# Recognition of an ArsR-type domain by a helical minibinder

The target is an HTH arsR-type domain-containing protein from the Microgenomates group, possibly a single domain of it: MSFFLKILSEENRLRLLKELSKKENCVCDLVKSTKLSQSLISHHIADLKDFGLIKGREVGPRTYYSLTRKGQKVVQILGEVEV

The starting design is a 70-residue minibinder: MSLKDIVDYFINKLKDYEKVYKKLKELEEEAENNPDYKFVAMVIFAILAKVNPELYEEAEKFMEEFEEEQ

In silico complex, binder last:
Amino acid sequence: MSFFLKILSEENRLRLLKELSKKENCVCDLVKSTKLSQSLISHHIADLKDFGLIKGREVGPRTYYSLTRKGQKVVQILGEVEV
Amino acid sequence: MSLKDIVDYFINKLKDYEKVYKKLKELEEEAENNPDYKFVAMVIFAILAKVNPELYEEAEKFMEEFEEEQ
């Protein structure tokens, strides 16, 4: 089974998308809000970026991440299935 | 069968989730203009994982067969 089909089934990636729907975040912000390790967040961010769900904006030594249009649609649609 | 055909099949299985179905049809229309059916499939799998594990397993089988035909 292709990994791309499971990108959104992983709970930590969904948590990151939810945080990014609230505001732009660097990795350090996401560490604080999710309590996930920096290395785990960095791997999920790379995957989310590769599949076009988030984009980065470089500000000095930091990269700030936000949702793309596709990422926004994902969060919107998955919000409709919350019970 | 094509990825579009698989997407069409599972969107139709989600008709009873009216708001989700409506949003998925919008994504499918956009995919027809810019053929990004992988994204639509990704969203479908995320939805099925939450609402219908049996259909999720069926979707896994369809995608395994699709990938073997590539």

The site is largely hydrophobic and brings together the target's N-terminal segment (Met1, Phe4, Leu5, Leu8), loop residue Leu53 and C-terminal helix (Val74, Ile77, Leu78, Val81). Its charged residues include Lys6, Lys70, Lys73 and Glu80. The binder meets it with helices 2, 3 and 4. All structures and outcomes here are model predictions, untested by experiment. Each variant is made from the best binder so far, called the parent, and compared with it.

1. The variant has methionine in place of Phe39, a helix 3 residue that rests against target Leu53, Lys70 and Val74. Modelling suggests poorer binding. Methionine keeps Leu53 and Lys70 but gives up Val74, so a flexible chain probably fills this space less well than the flat ring.

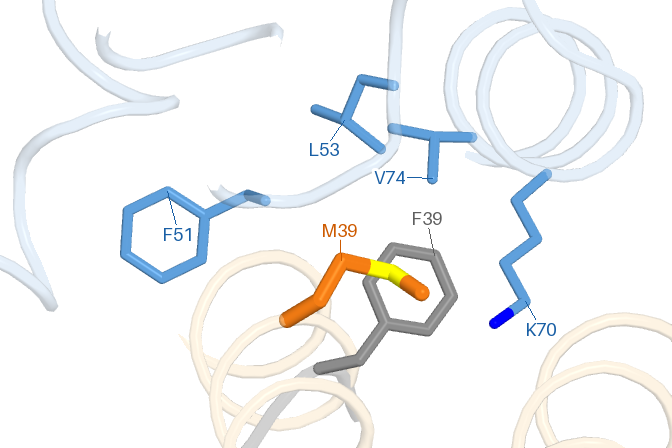
Methionine (orange) in place of Phe39 (gray), with target Phe51, Leu53, Lys70 and Val74 (blue). The close-ups each come from a single predicted structure, whose polar contacts are dashed; a bond that most other predictions lack is treated as absent in the text.

2. Helix 3 takes glutamate in place of Lys38, which touches target Phe4, and histidine in place of Phe45, which covers target Met1 and Leu5. The predicted outcome, relative to the parent, is a loss. Glu38 still meets Phe4, whereas His45 only grazes target Leu5 and Ser9. A polar ring on a nonpolar patch is the likelier cause, though the changes are not separated.

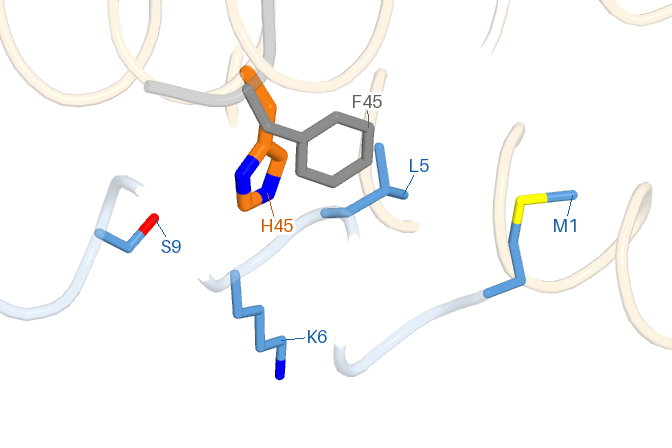
Histidine in place of Phe45, with target Met1, Leu5, Lys6 and Ser9.

3. This variant has isoleucine in place of Ala41 and valine in place of Lys50, both in helix 3. The alanine lightly touches target Leu5, and the lysine skims target Glu11, Leu14 and Val81. The modelled interaction suffers. Ile41 settles against Leu5, but Val50 retains only a faint contact with Val81. Lost reach at position 50 or added bulk at 41 could be responsible.

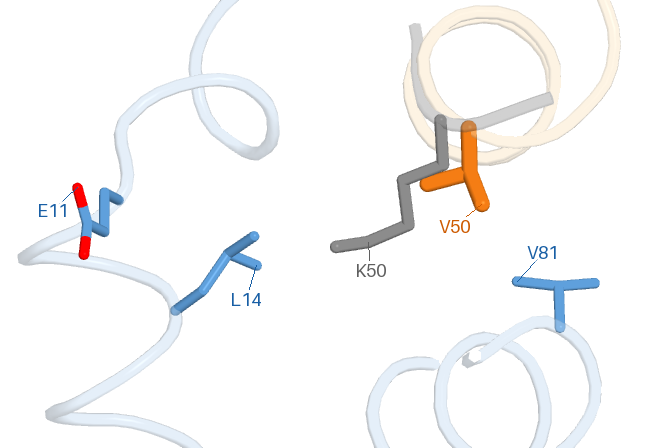
Valine in place of Lys50, with target Glu11, Leu14 and Val81.

4. Isoleucine in place of Ala41 now accompanies tryptophan in place of Ala46, whose methyl group faces target Leu8 and Leu78 from helix 3. There is reason to expect much weaker binding. Trp46 hydrogen-bonds to the backbone of target Ile7 and extends to target Leu14, Leu17 and Val74, while Ile41 finds no steady partner. Binder Ile47, Glu60 and Met63 lose contacts, suggesting that the large ring wins its own at the expense of the surrounding fit.

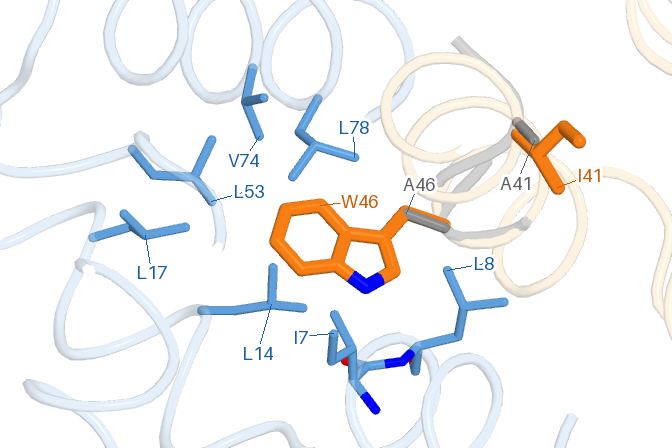
Tryptophan in place of Ala46 and isoleucine in place of Ala41, with target Ile7, Leu8, Leu14, Leu17, Val74 and Leu78.

5. The change is tyrosine in place of Glu60, a helix 4 residue that touches target Met1 and forms a salt bridge with target Lys6. Binding drops, according to the model. Tyrosine lies along Lys6 and hydrogen-bonds to it but leaves Met1. A neutral hydroxyl is probably a poor substitute for the charge pair.

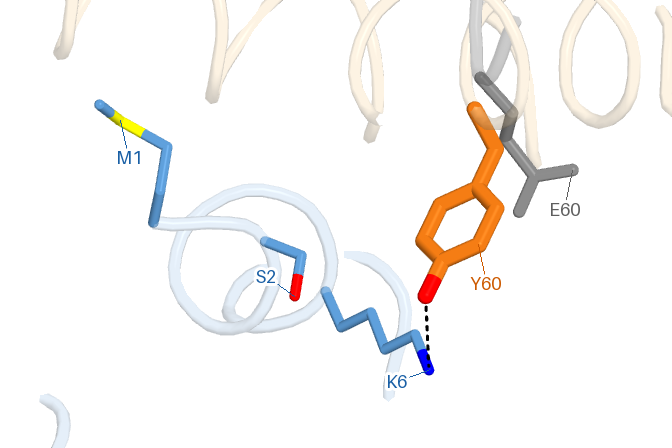
Tyrosine in place of Glu60, with target Met1, Ser2 and Lys6.

6. Helix 3 receives valine in place of Ile47, which contacts target Ile77 and Val81, and arginine in place of Lys50, which lies loosely by target Glu11, Leu14 and Val81. Predicted affinity improves, and this variant becomes the parent. Val47 makes only light contact, but Arg50 rests on Val81 and hydrogen-bonds to the backbone of target Leu8. That anchor plausibly explains the gain, although the smaller residue at 47 may also help.

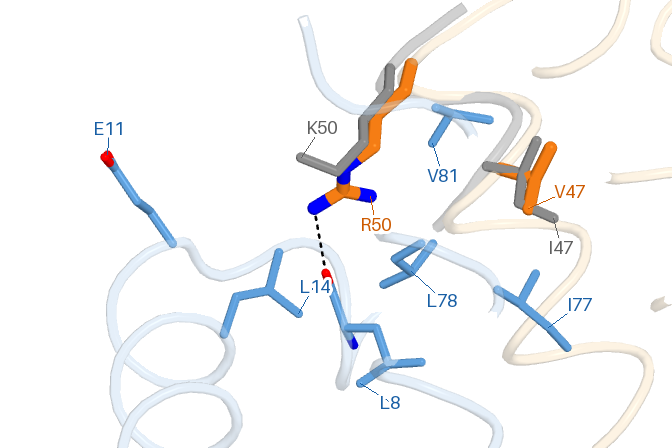
Arginine in place of Lys50 and valine in place of Ile47, with target Leu8, Glu11, Leu14, Ile77, Leu78 and Val81.

7. The variant carries serine in place of Ala41, at the edge of target Leu5, and leucine in place of Phe45, which lies over target Met1 and Leu5. Modelling suggests far poorer binding. No reliable bound arrangement emerges, so contacts cannot explain the result. Removal of the phenyl ring, shared with variant 2, is one possible cause.

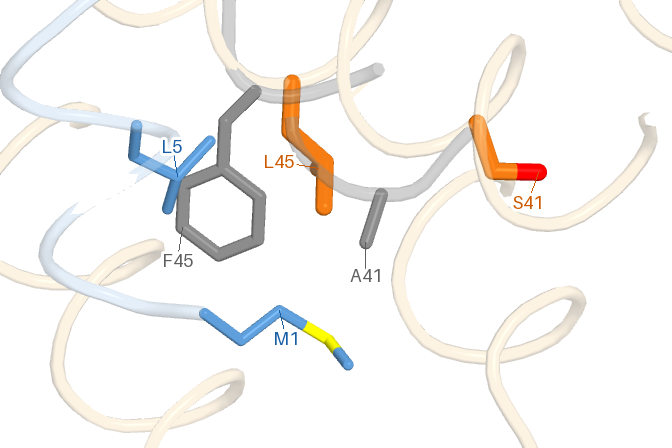
Leucine in place of Phe45 and serine in place of Ala41, with target Met1 and Leu5.

8. The change is tryptophan in place of Phe39, the ring set among target Leu53, Lys70 and Val74. Against the parent, the computed outcome is a large loss. The binder can no longer be placed with confidence. Taken with variant 1, this suggests a space suited to a phenyl ring, for which an indole is too large.

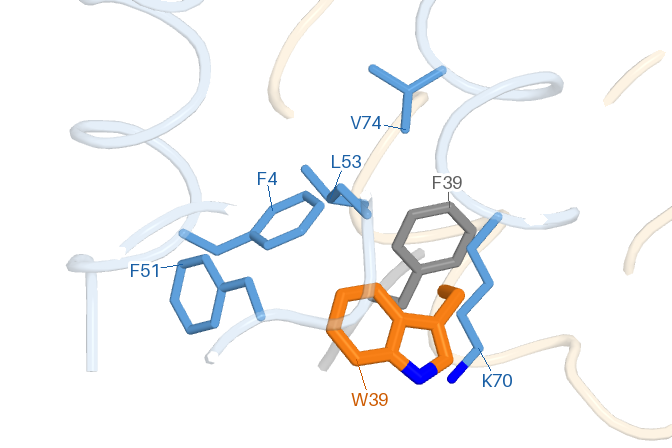
Tryptophan in place of Phe39, with target Phe4, Phe51, Leu53, Lys70 and Val74.

9. Helix 2 takes methionine in place of Glu30, the salt-bridge partner of target Lys73. Helix 4 takes aspartate in place of Glu67, which touches target Met1 and hydrogen-bonds to the side chain and backbone of target Ser2. The predicted interaction suffers. Met30 lies against Lys73 without pairing charges, and Asp67 keeps only the backbone bond. Aspartate may be too short for the rest, though its effect is not isolated.

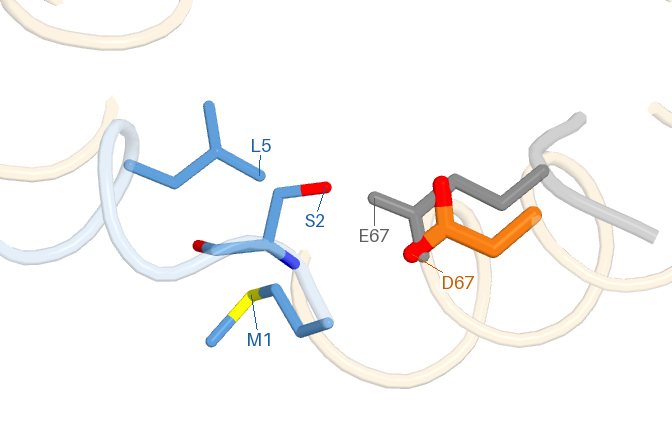
Aspartate in place of Glu67, with target Met1, Ser2 and Leu5.

10. Helix 2 has methionine in place of Val20, which contacts target Glu80 and Val81, and glutamine in place of Glu30, which pairs with target Lys73. Binding is expected to be weaker. Met20 retains only Val81, and Gln30 trades the salt bridge for a hydrogen bond. Compact valine may fit better here, but either change could contribute.

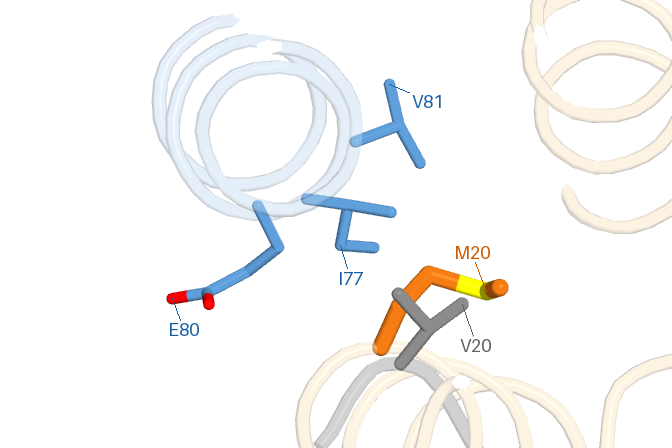
Methionine in place of Val20, with target Ile77, Glu80 and Val81.

11. Glycine in place of Ala46 removes the methyl group that meets target Leu8 and Leu78. Binding rises in the model, and the change is carried forward. Glycine itself hardly touches those leucines, but binder Val47 now reaches target Leu78, binder Ala49 meets target Ser9, and binder Arg50 forms a salt bridge with target Glu82. Helix 3 apparently seats more closely, outweighing glycine's usual cost to helix stability.

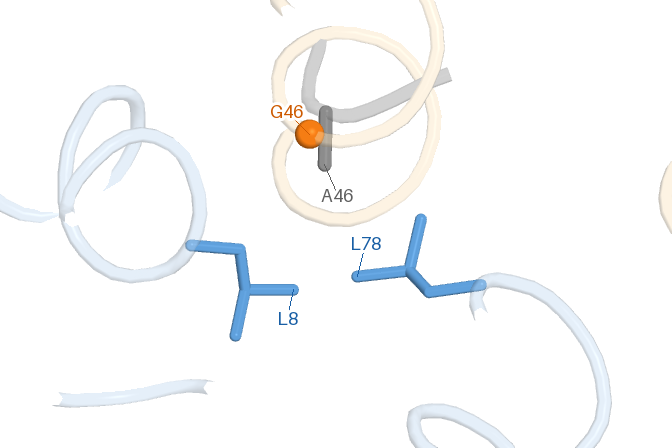
Glycine in place of Ala46, with target Leu8 and Leu78.

12. The variant has alanine in place of Leu27, which in this parent brushes target Lys73 and Ile77 from helix 2, and leucine in place of Glu67, which holds target Met1 and Ser2. Modelling suggests much poorer binding. Ala27 has no steady contact, Leu67 scarcely reaches Ser2, and binder Tyr56 loses a hydrogen bond to target Ser9. Leucine's side chain cannot replace glutamate's hydrogen bonds, which likely accounts for part of the loss.

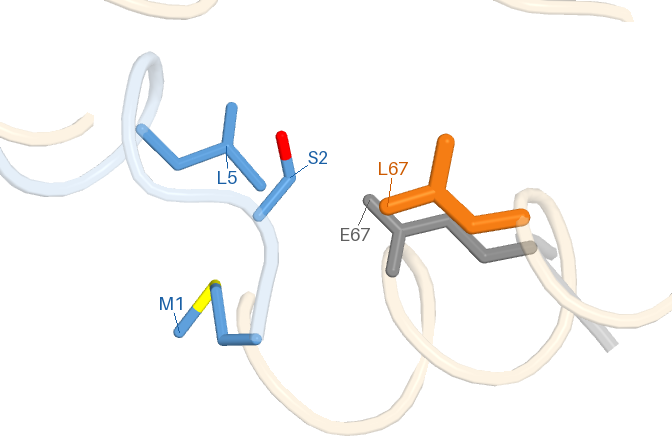
Leucine in place of Glu67, with target Met1, Ser2 and Leu5.

13. The change is serine in place of the binder's Pro53, a helix 4 residue with no lasting target contact. The predicted outcome is a large loss relative to the parent. The model finds no dependable complex, so contacts offer no explanation. Proline's restricted backbone may help set the angle between helices 3 and 4.

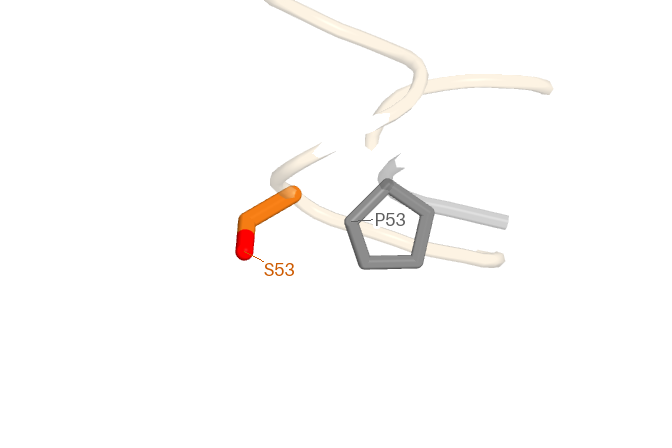
Serine in place of binder Pro53, with no target residue near enough to be drawn.

14. This variant combines asparagine in place of Glu30, the partner of target Lys73, with isoleucine in place of Phe39, which contacts target Leu53, Lys70 and Val74. The computed interaction suffers greatly. Asn30 only grazes Lys73, Ile39 misses Val74, and binder Arg50 loses its bridge to target Glu82. Methionine at 39 also misses Val74, which casts suspicion on removal of the ring.

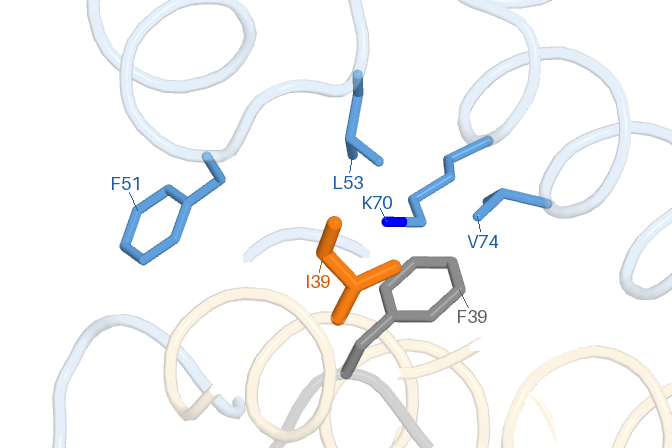
Isoleucine in place of Phe39, with target Phe51, Leu53, Lys70 and Val74.

15. The changes are leucine in place of Lys23 and glutamate in place of Lys38. Lys23, in helix 2, lies along target Gln76 and Ile77 and pairs with target Glu80, while Lys38 touches target Phe4. There is reason to expect stronger binding, and both changes enter the parent. Leu23 keeps Gln76 and Ile77, Glu38 keeps Phe4, and binder Glu30 gains a salt bridge to target Arg69. Leucine may suit the nonpolar Ile77, and a more negative binder may suit the target's basic residues, but neither change is tested alone.

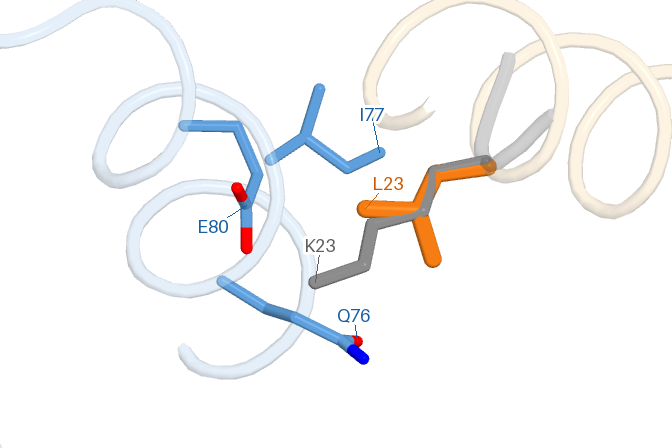
Leucine in place of Lys23, with target Gln76, Ile77 and Glu80.

16. The variant has tyrosine in place of Val20, which sits against target Glu80 and Val81, and tryptophan in place of Ala41, just within reach of target Leu5. Modelled binding drops sharply. Tyr20 contacts target Ile77 and Val81 and hydrogen-bonds to the Glu80 backbone, Trp41 rests on Leu5, and binder Met42 loses target Leu53. These contacts do not readily explain so large a drop, though the bulky rings may strain the fit.

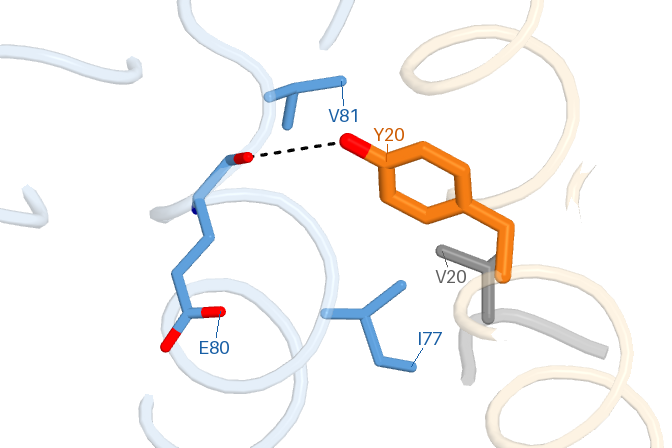
Tyrosine in place of Val20, with target Ile77, Glu80 and Val81.

17. The change is leucine in place of Glu30, which now bridges to target Arg69 and Lys73. Predicted affinity is roughly retained, and the parent stays as it is. Leu30 makes no steady contact, and the salt bridge from binder Asp36 to target Lys70 also disappears. These pairs seem to add little, perhaps because water competes for them. In hindsight, this points to the accompanying changes in variants 9, 10 and 14, although their parents differ from this one.

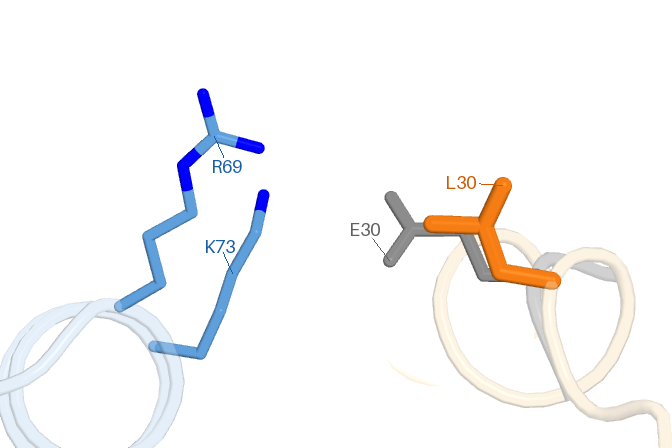
Leucine in place of Glu30, with target Arg69 and Lys73.

18. The variant carries glycine in place of Ala41, near target Leu5, and serine in place of Glu60, which touches target Met1 and pairs with target Lys6. Modelling suggests poorer binding. Gly41 remains marginal, while Ser60 hydrogen-bonds to Lys6 and leaves Met1. As in variant 5, a neutral hydroxyl appears inferior to the carboxylate, though the glycine may also weaken helix 3.

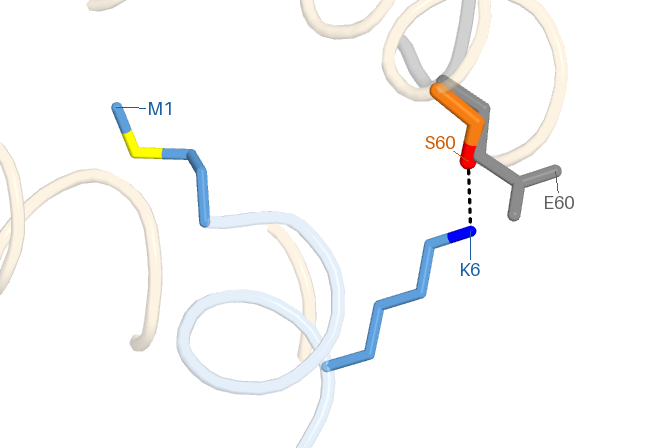
Serine in place of Glu60, with target Met1 and Lys6.

19. The change is leucine in place of Gly46, which has only slight contact with target Leu8 and Leu78. Compared with the parent, the predicted outcome is a large loss. Leu46 engages both leucines, but binder Val20, Val47 and Ala49 lose target Val81, Leu78 and Ser9, respectively. The side chain probably acts as a wedge, consistent with variants 4 and 11.

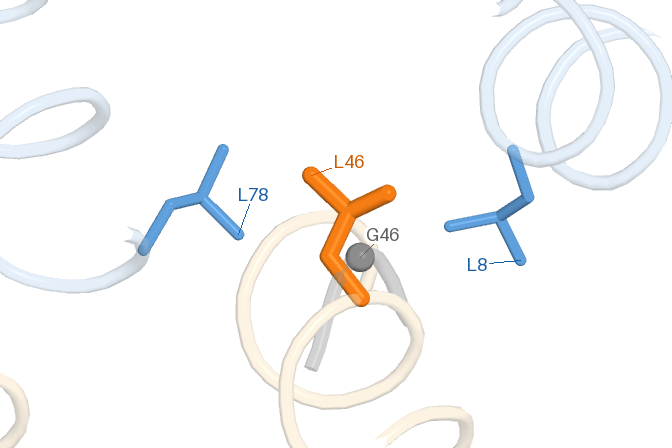
Leucine in place of Gly46, with target Leu8 and Leu78.

The best design is variant 15, which differs from the start by Leu23, Glu38, Gly46, Val47 and Arg50. Its interface is modelled with confidence, and it is predicted to bind far better than the starting design.

Its sequence is: MSLKDIVDYFINKLKDYEKVYKLLKELEEEAENNPDYEFVAMVIFGVLARVNPELYEEAEKFMEEFEEEQ

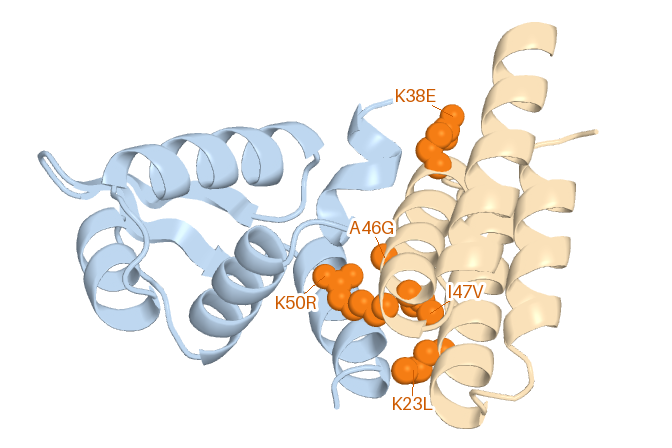
The final complex, with the target pale blue, the binder pale orange and the side chains that differ from the start as orange spheres.

For this target, the predictions favor a binder whose helix 3 lies close against the hydrophobic surface. Phenylalanine is preferred at binder position 39, facing target Leu53 and Val74, and probably at 45, over target Met1 and Leu5, with binder Met42 between them. Position 46 does best as glycine, apparently because its neighbours can then reach the target. Val47 and Arg50 are favored as a pair, the arginine bonding to the backbone of target Leu8, and Leu23 and Glu38 are likewise favored together.

On the flanking helices, the predictions favor glutamate at 60 for target Lys6 and proline at 53, even though the proline has no steady target contact. Paired changes give less direct support for glutamate at 67, which holds target Ser2, and for compact valine at 20. The salt bridges from position 30 appear dispensable. The changes to avoid are bulk at 46, a larger or nonaromatic residue at 39, and neutral replacements for the helix 4 glutamates at 60 and 67. Alanine is the safest choice at 41, although it is never changed alone. Large side chains that add contacts of their own repeatedly accompany poorer predicted binding, so close fit across the whole surface is the better guide.